Substitutions in a nanobody designed against barnase inhibitor

The target was barnase inhibitor: MTIILHFLRYIGRITMLTFTIDLTTVHSYFGLHEHLKEVFSLPDWYGRNMDALWDMLHCAFDEPATIEVIGVNGVRKDLKDVVRRLQLVLSYLEEEDGVLISYVRS

The starting nanobody, numbered sequentially along its chain, was: EVQLVESGGGLVQPGGSLRLSCVGSGRTIRHYIIGWYRQAPGQEPEFLARIFNAGTKEYADSVKGRFTISRDLAKSTVYLQMDYLKPEDTAVYYCNAYDVFRDTEAWGQGTQVTVSS

Folding the sequences together gives this model.
Amino acid sequence: MTIILHFLRYIGRITMLTFTIDLTTVHSYFGLHEHLKEVFSLPDWYGRNMDALWDMLHCAFDEPATIEVIGVNGVRKDLKDVVRRLQLVLSYLEEEDGVLISYVRS
Amino acid sequence: EVQLVESGGGLVQPGGSLRLSCVGSGRTIRHYIIGWYRQAPGQEPEFLARIFNAGTKEYADSVKGRFTISRDLAKSTVYLQMDYLKPEDTAVYYCNAYDVFRDTEAWGQGTQVTVSS
């Protein structure tokens, strides 16, 4: 955690924790969940499915947070369904937990 | 940062019960995933149970039906109720808090549970 992030959290909570999901680097179902594990620093016991992702993230954010998603429209055909399920999880995080979701290039 | 202290361990006869407590301080435990683990001498640590941020619970197969995790957010405490204890449950029991934001785990100091006649 950098000194800048520490100070920003300290002086009024105007800072956003930012997480970037870069789907342009994702080429398989397994690769998607390894990417998500890396992005959110999930533990080794992470269940690697969308229900598990929801359990990890729902009510986990105690500060304002943004999740940025890159490359939704360019995913492989065989991954489009799982990416749509990811988007549903993200929409529930936005609706229920107040997380901001930002789609880049989409 | 959250700090965790376990208590409630002790000596109990087979078939008996204990309730372990894990008290968190420093930050609210509501935003952490809290888990219970145990380690016997010469063994790898074993996951037992966890309670997710929103209250969903997960149990290891070895303890389903005998152990129950719960929490009291007002007291900043997570409990592990252990019933029908067996000698193989003898171990040091640890609670753990996982913080998704910080890529960190906090561990308690552990509490000894000994099941012996």

All complexes described here were modeled, and every binding outcome is a prediction drawn from them.

The first variant carried A54M in the binder's CDR2 and was predicted to destabilize the complex. Met54 lay against target His58 and Cys59, as alanine had, while binder Asn53 lost its hydrogen bond to the backbone of target Met56. The longer side chain apparently disturbed its neighbor without finding a new partner, and the starting sequence remained the working design.

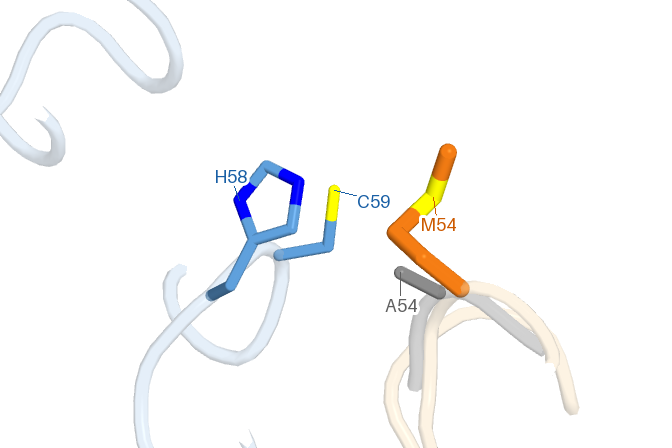
A54M beside target His58 and Cys59, with the old side chain in gray, the new one in orange and target residues in blue. These views use one predicted model apiece and draw its polar contacts as dashes; a bond that most other predictions lack is treated as absent in the text.

Combining R50L, F101K and D103S gave a large predicted destabilization. Binder Arg50 had rested on target Trp45, binder Asp103 on target Ser41, and binder Phe101 on a mostly hydrophobic target patch of Leu17, Phe19 and Ala60 through Asp62. The variant could not be placed reliably, and no single substitution could be blamed.

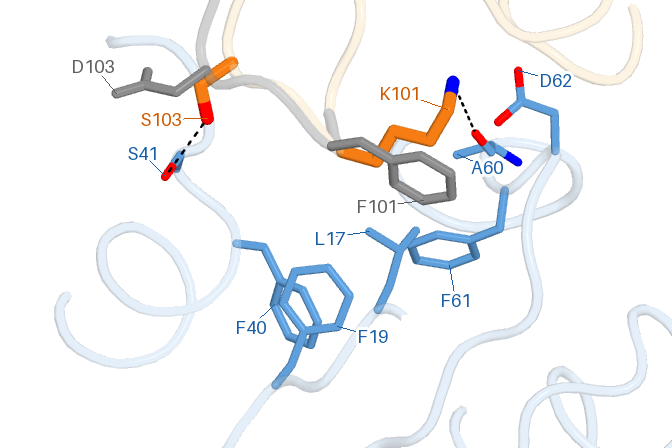
F101K and D103S with target Leu17, Phe19, Phe40, Ser41 and Ala60 through Asp62.

A54L was predicted to destabilize the complex severely. No dependable binding geometry emerged, but the space that alanine occupied beside target His58 and Cys59 seemed ill suited to a large hydrophobic group.

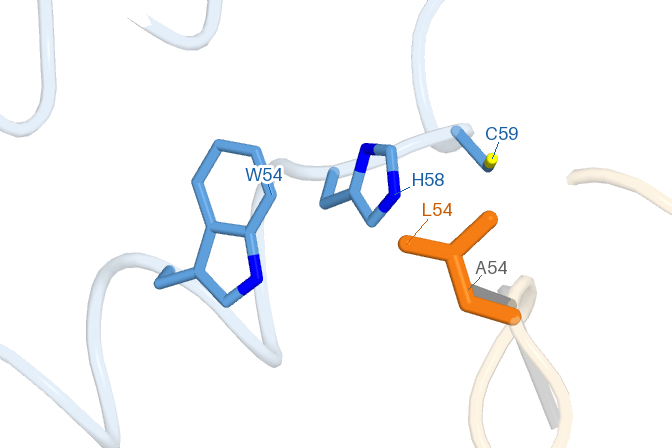
A54L overlaid on the earlier pose, near target Trp54, His58 and Cys59.

Together, F52L, T56S and D103S left predicted stability about the same. Binder Leu52 kept the phenylalanine's contacts with target Trp45 and Asp55 but lost Met56. Binder Ser56, like threonine, only grazed target Asp55, and binder Ser103 hydrogen bonded to target Ser41 where aspartate had simply packed. Losses and gains may have canceled, and the substitutions were not kept.

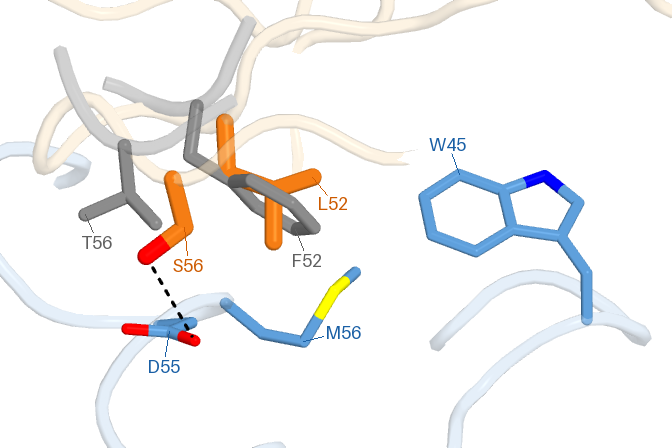
F52L and T56S with target Trp45, Asp55 and Met56.

A54T was predicted to stabilize the complex and entered the working design. Whereas alanine had touched target His58 and Cys59, threonine packed against Trp54, Asp55 and His58 and hydrogen bonded to Asp55. Binder Thr56 also gained a hydrogen bond to that aspartate. Elsewhere, binder Asn53 lost its contacts with target Met56 and Ala60, and binder Phe101 exchanged target Ala60 for Glu63. Small hydroxyl-bearing side chains suit a carboxylate, which probably outweighed those losses.

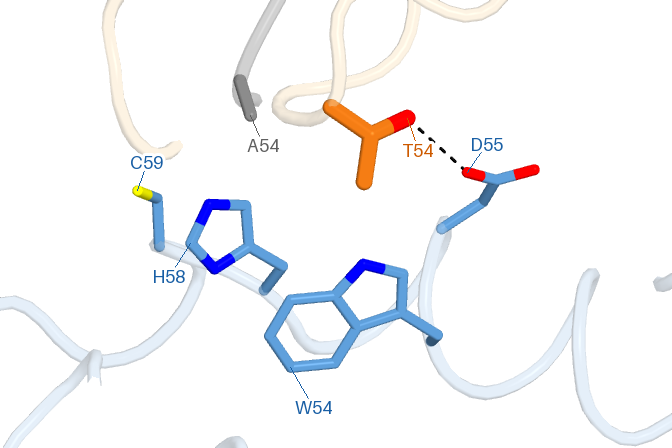
A54T among target Trp54, Asp55, His58 and Cys59.

With H31R, N53M and F101I, the modeled complex was greatly destabilized. Binder His31 had contacted target Asp62, binder Asn53 had hydrogen bonded to the backbone of target His58, and binder Phe101 had lain against target Leu17, Phe61 and Glu63. The new arrangement was too uncertain to show which change mattered.

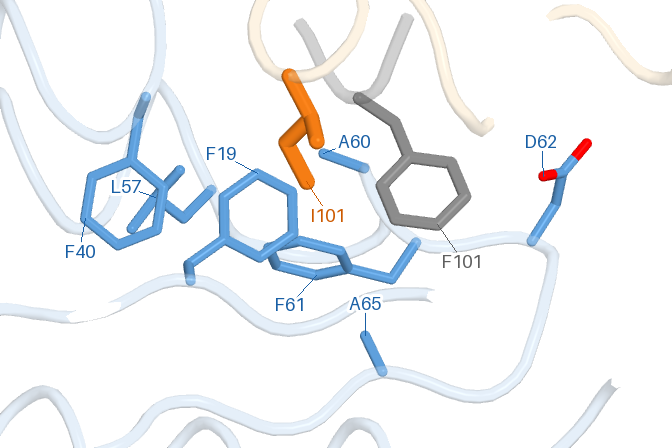
F101I overlaid on the earlier pose, with target residues including Phe19, Phe40, Leu57 and Phe61.

T54I caused a large predicted destabilization and left the binder without a reliable placement. Isoleucine branches as threonine does, but it is larger and lacks the hydroxyl. Threonine's advantage therefore probably came from its compact size and its hydrogen bond to target Asp55.

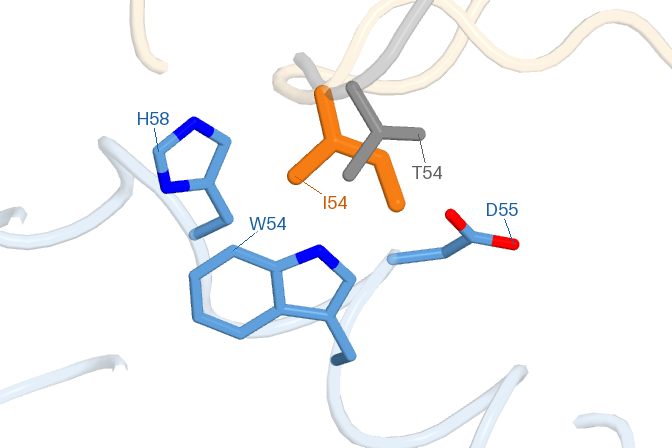
T54I overlaid on the earlier pose, beside target Trp54, Asp55 and His58.

The nearby substitution T56L was predicted to destabilize the complex strongly. Binder Thr56 had both packed against and hydrogen bonded to target Asp55. The new contacts could not be established, but leucine's side chain cannot form that bond, again suggesting that the aspartate needed small polar partners.

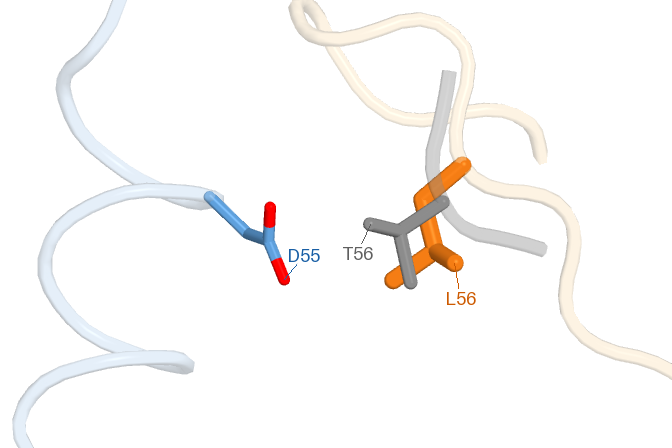
T56L next to target Asp55.

In CDR3, F101G stabilized the modeled complex and was carried forward. The phenyl ring had packed against target Leu17, Phe61 and Glu63, whereas glycine only brushed Leu17, Ala60 and Phe61. These contacts did not explain the gain, although removing the ring may have let the loop settle more favorably.

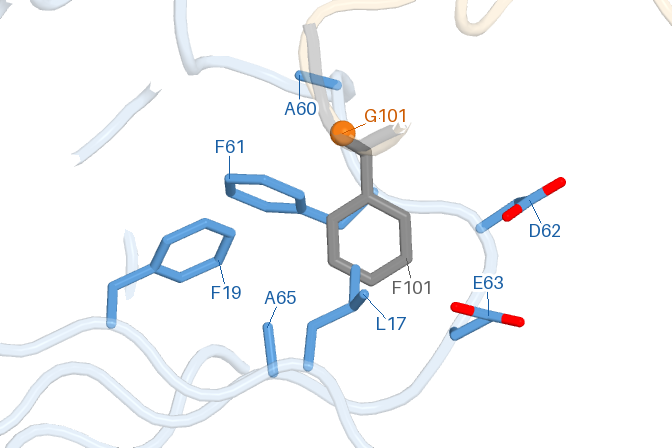
F101G with target Leu17, Phe19, Ala60 through Glu63, and Ala65.

For I33S in CDR1, the prediction was a severely destabilized complex. Binder Ile33 had sat against target Trp45 and Met56, and the variant had no well-defined binding mode. Serine was probably too small and polar to cover this hydrophobic surface.

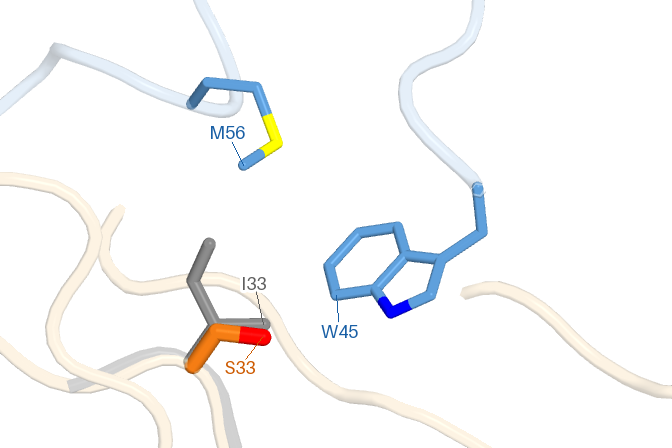
I33S overlaid on the earlier pose, facing target Trp45 and Met56.

R102A was predicted to destabilize the complex sharply. In the working design, binder Arg102 formed salt bridges with target Asp62 and Glu63. Alanine has neither the charge nor the reach to engage this acidic loop, which may explain why no credible complex emerged.

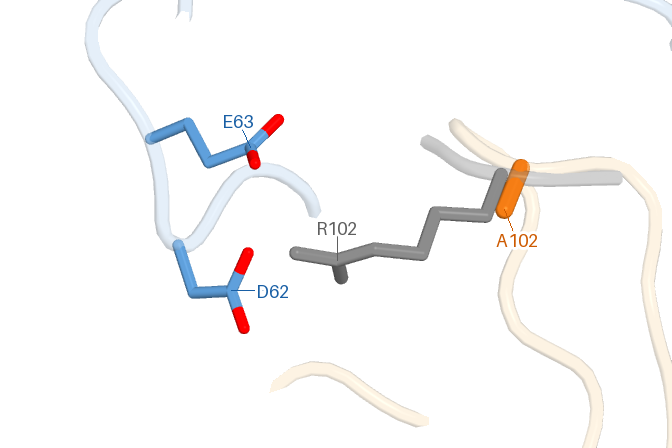
R102A overlaid on the earlier pose, near target Asp62 and Glu63.

Tested alone, H31R destabilized the modeled complex. Binder His31 had hydrogen bonded to the backbone of target Cys59 and packed against Phe61 and Asp62, but arginine retained only the Asp62 contact. The fit of the compact imidazole ring seemed to matter more here than added positive charge.

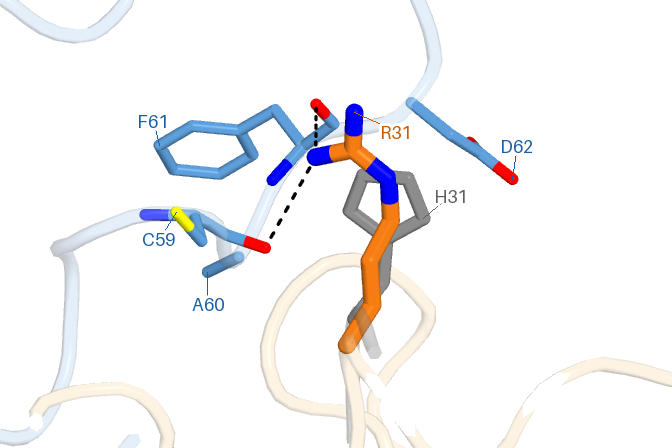
H31R alongside target Cys59 through Asp62.

The variant carrying N53G, D99R and D103G was predicted to stabilize the complex and became the working design. Binder Arg99 formed a salt bridge with target Asp62, whereas aspartate had scarcely reached Ala60, and binder Arg102 gave up its own bridge to Asp62. Binder Gly53 lost the hydrogen bond to target His58, and binder Gly103 only skimmed target Ser41. Meanwhile, binder Val100 gained packing against target Leu42, and the backbone of binder Gly101 hydrogen bonded to target Ser41 and the backbone of Phe40. Removing negative charge near an acidic surface and reseating CDR3 may both have helped, but the individual contributions were not separated.

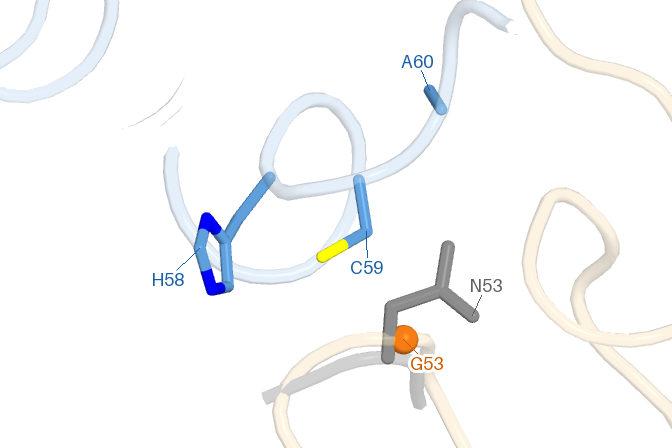
N53G beside target His58, Cys59 and Ala60.

R50I brought a large predicted destabilization, with no trustworthy orientation for the binder. Arg50 had lain against target Trp45. Arginine's long chain and flat, charged tip suit an indole ring, and the shorter isoleucine probably could not reproduce that contact.

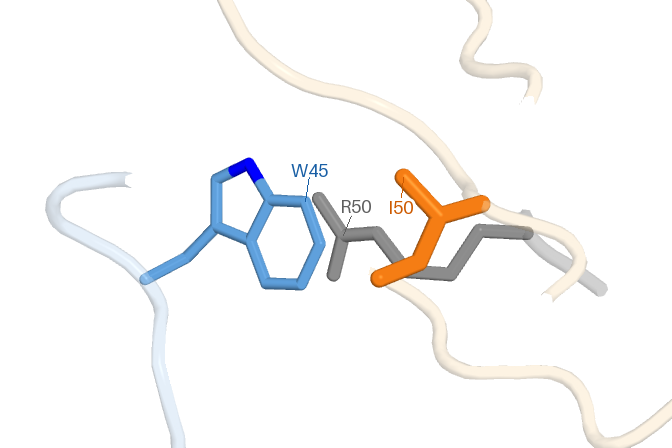
R50I next to target Trp45.

R99S made little difference to predicted stability and was not adopted. Serine had no persistent target contact, but binder Arg102 recovered the salt bridge to target Asp62 that Arg99 had held. Arg102 thus appeared able to compensate, and the Arg99 bridge alone was unlikely to explain the earlier gain.

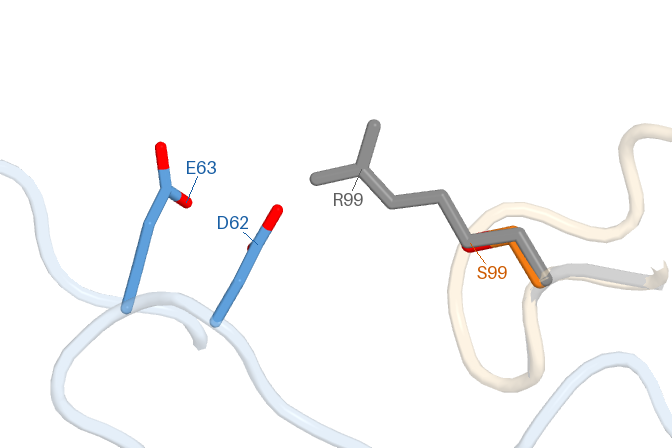
R99S with target Asp62 and Glu63.

Introduced together, R30Q, G53A and Y98G were predicted to destabilize the complex greatly. Binder position 30 remained marginal to target Cys59, while binder Ala53 now packed against that cysteine. Removing binder Tyr98 eliminated a hydrogen bond to the backbone of target Ser41 and packing against Pro43. The binder shifted, and its Thr54 lost hold of target Trp54 and Asp55. The missing tyrosine or the added methyl group could have driven the shift, but neither was tested alone.

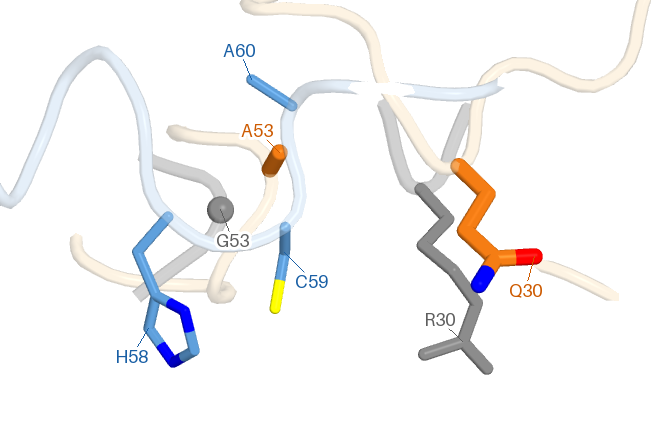
G53A and R30Q near target His58, Cys59 and Ala60.

R102Y left the modeled complex about as stable as before and was not retained. Tyrosine replaced the salt bridge to target Glu63 with a hydrogen bond and added packing against Leu17, while binder Gly101 lost its bond to target Ser41. With binder Arg99 present, a long, neutral hydrogen bond donor apparently sufficed here.

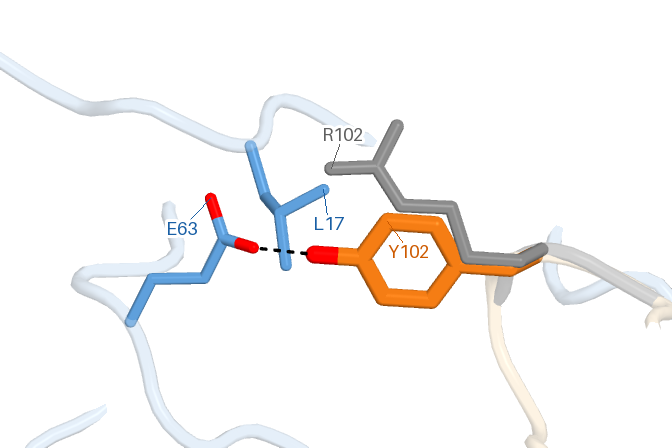
R102Y with target Leu17 and Glu63.

The best design overall carried N53G, A54T, D99R, F101G and D103G, and was predicted to form a far more stable complex than the starting nanobody, with a confidently modeled interface. Its sequence was: EVQLVESGGGLVQPGGSLRLSCVGSGRTIRHYIIGWYRQAPGQEPEFLARIFGTGTKEYADSVKGRFTISRDLAKSTVYLQMDYLKPEDTAVYYCNAYRVGRGTEAWGQGTQVTVSS

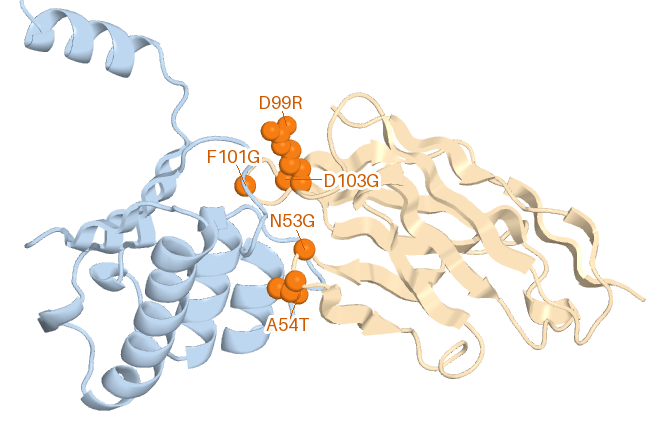
The final complex, with the target in pale blue, the binder in pale orange and the side chains that differ from the start as orange spheres.

The predictions favored a binder that covered target Trp45 and Met56 with substantial side chains, supplied by Ile33 and Phe52, with Arg50 also on the tryptophan. Target Asp55 was best served by small hydrogen bonding residues, Thr54 and Thr56 of the binder. The acidic target pair Asp62 and Glu63 was matched by binder Arg27, Arg99 and Arg102, although serine at 99 or tyrosine at 102 was tolerated. Binder His31 and Tyr98 provided rings that both packed and hydrogen bonded to the target backbone. Glycine was preferred to phenylalanine at binder position 101, where the final CDR3 lay along target Phe40 to Leu42, while the glycines at 53 and 103 were supported only as part of a combination. The predictions argued against large hydrophobic residues at binder positions 54 and 56, a small polar residue at 33, a shorter aliphatic one at 50, arginine at 31 and truncation to alanine at 102.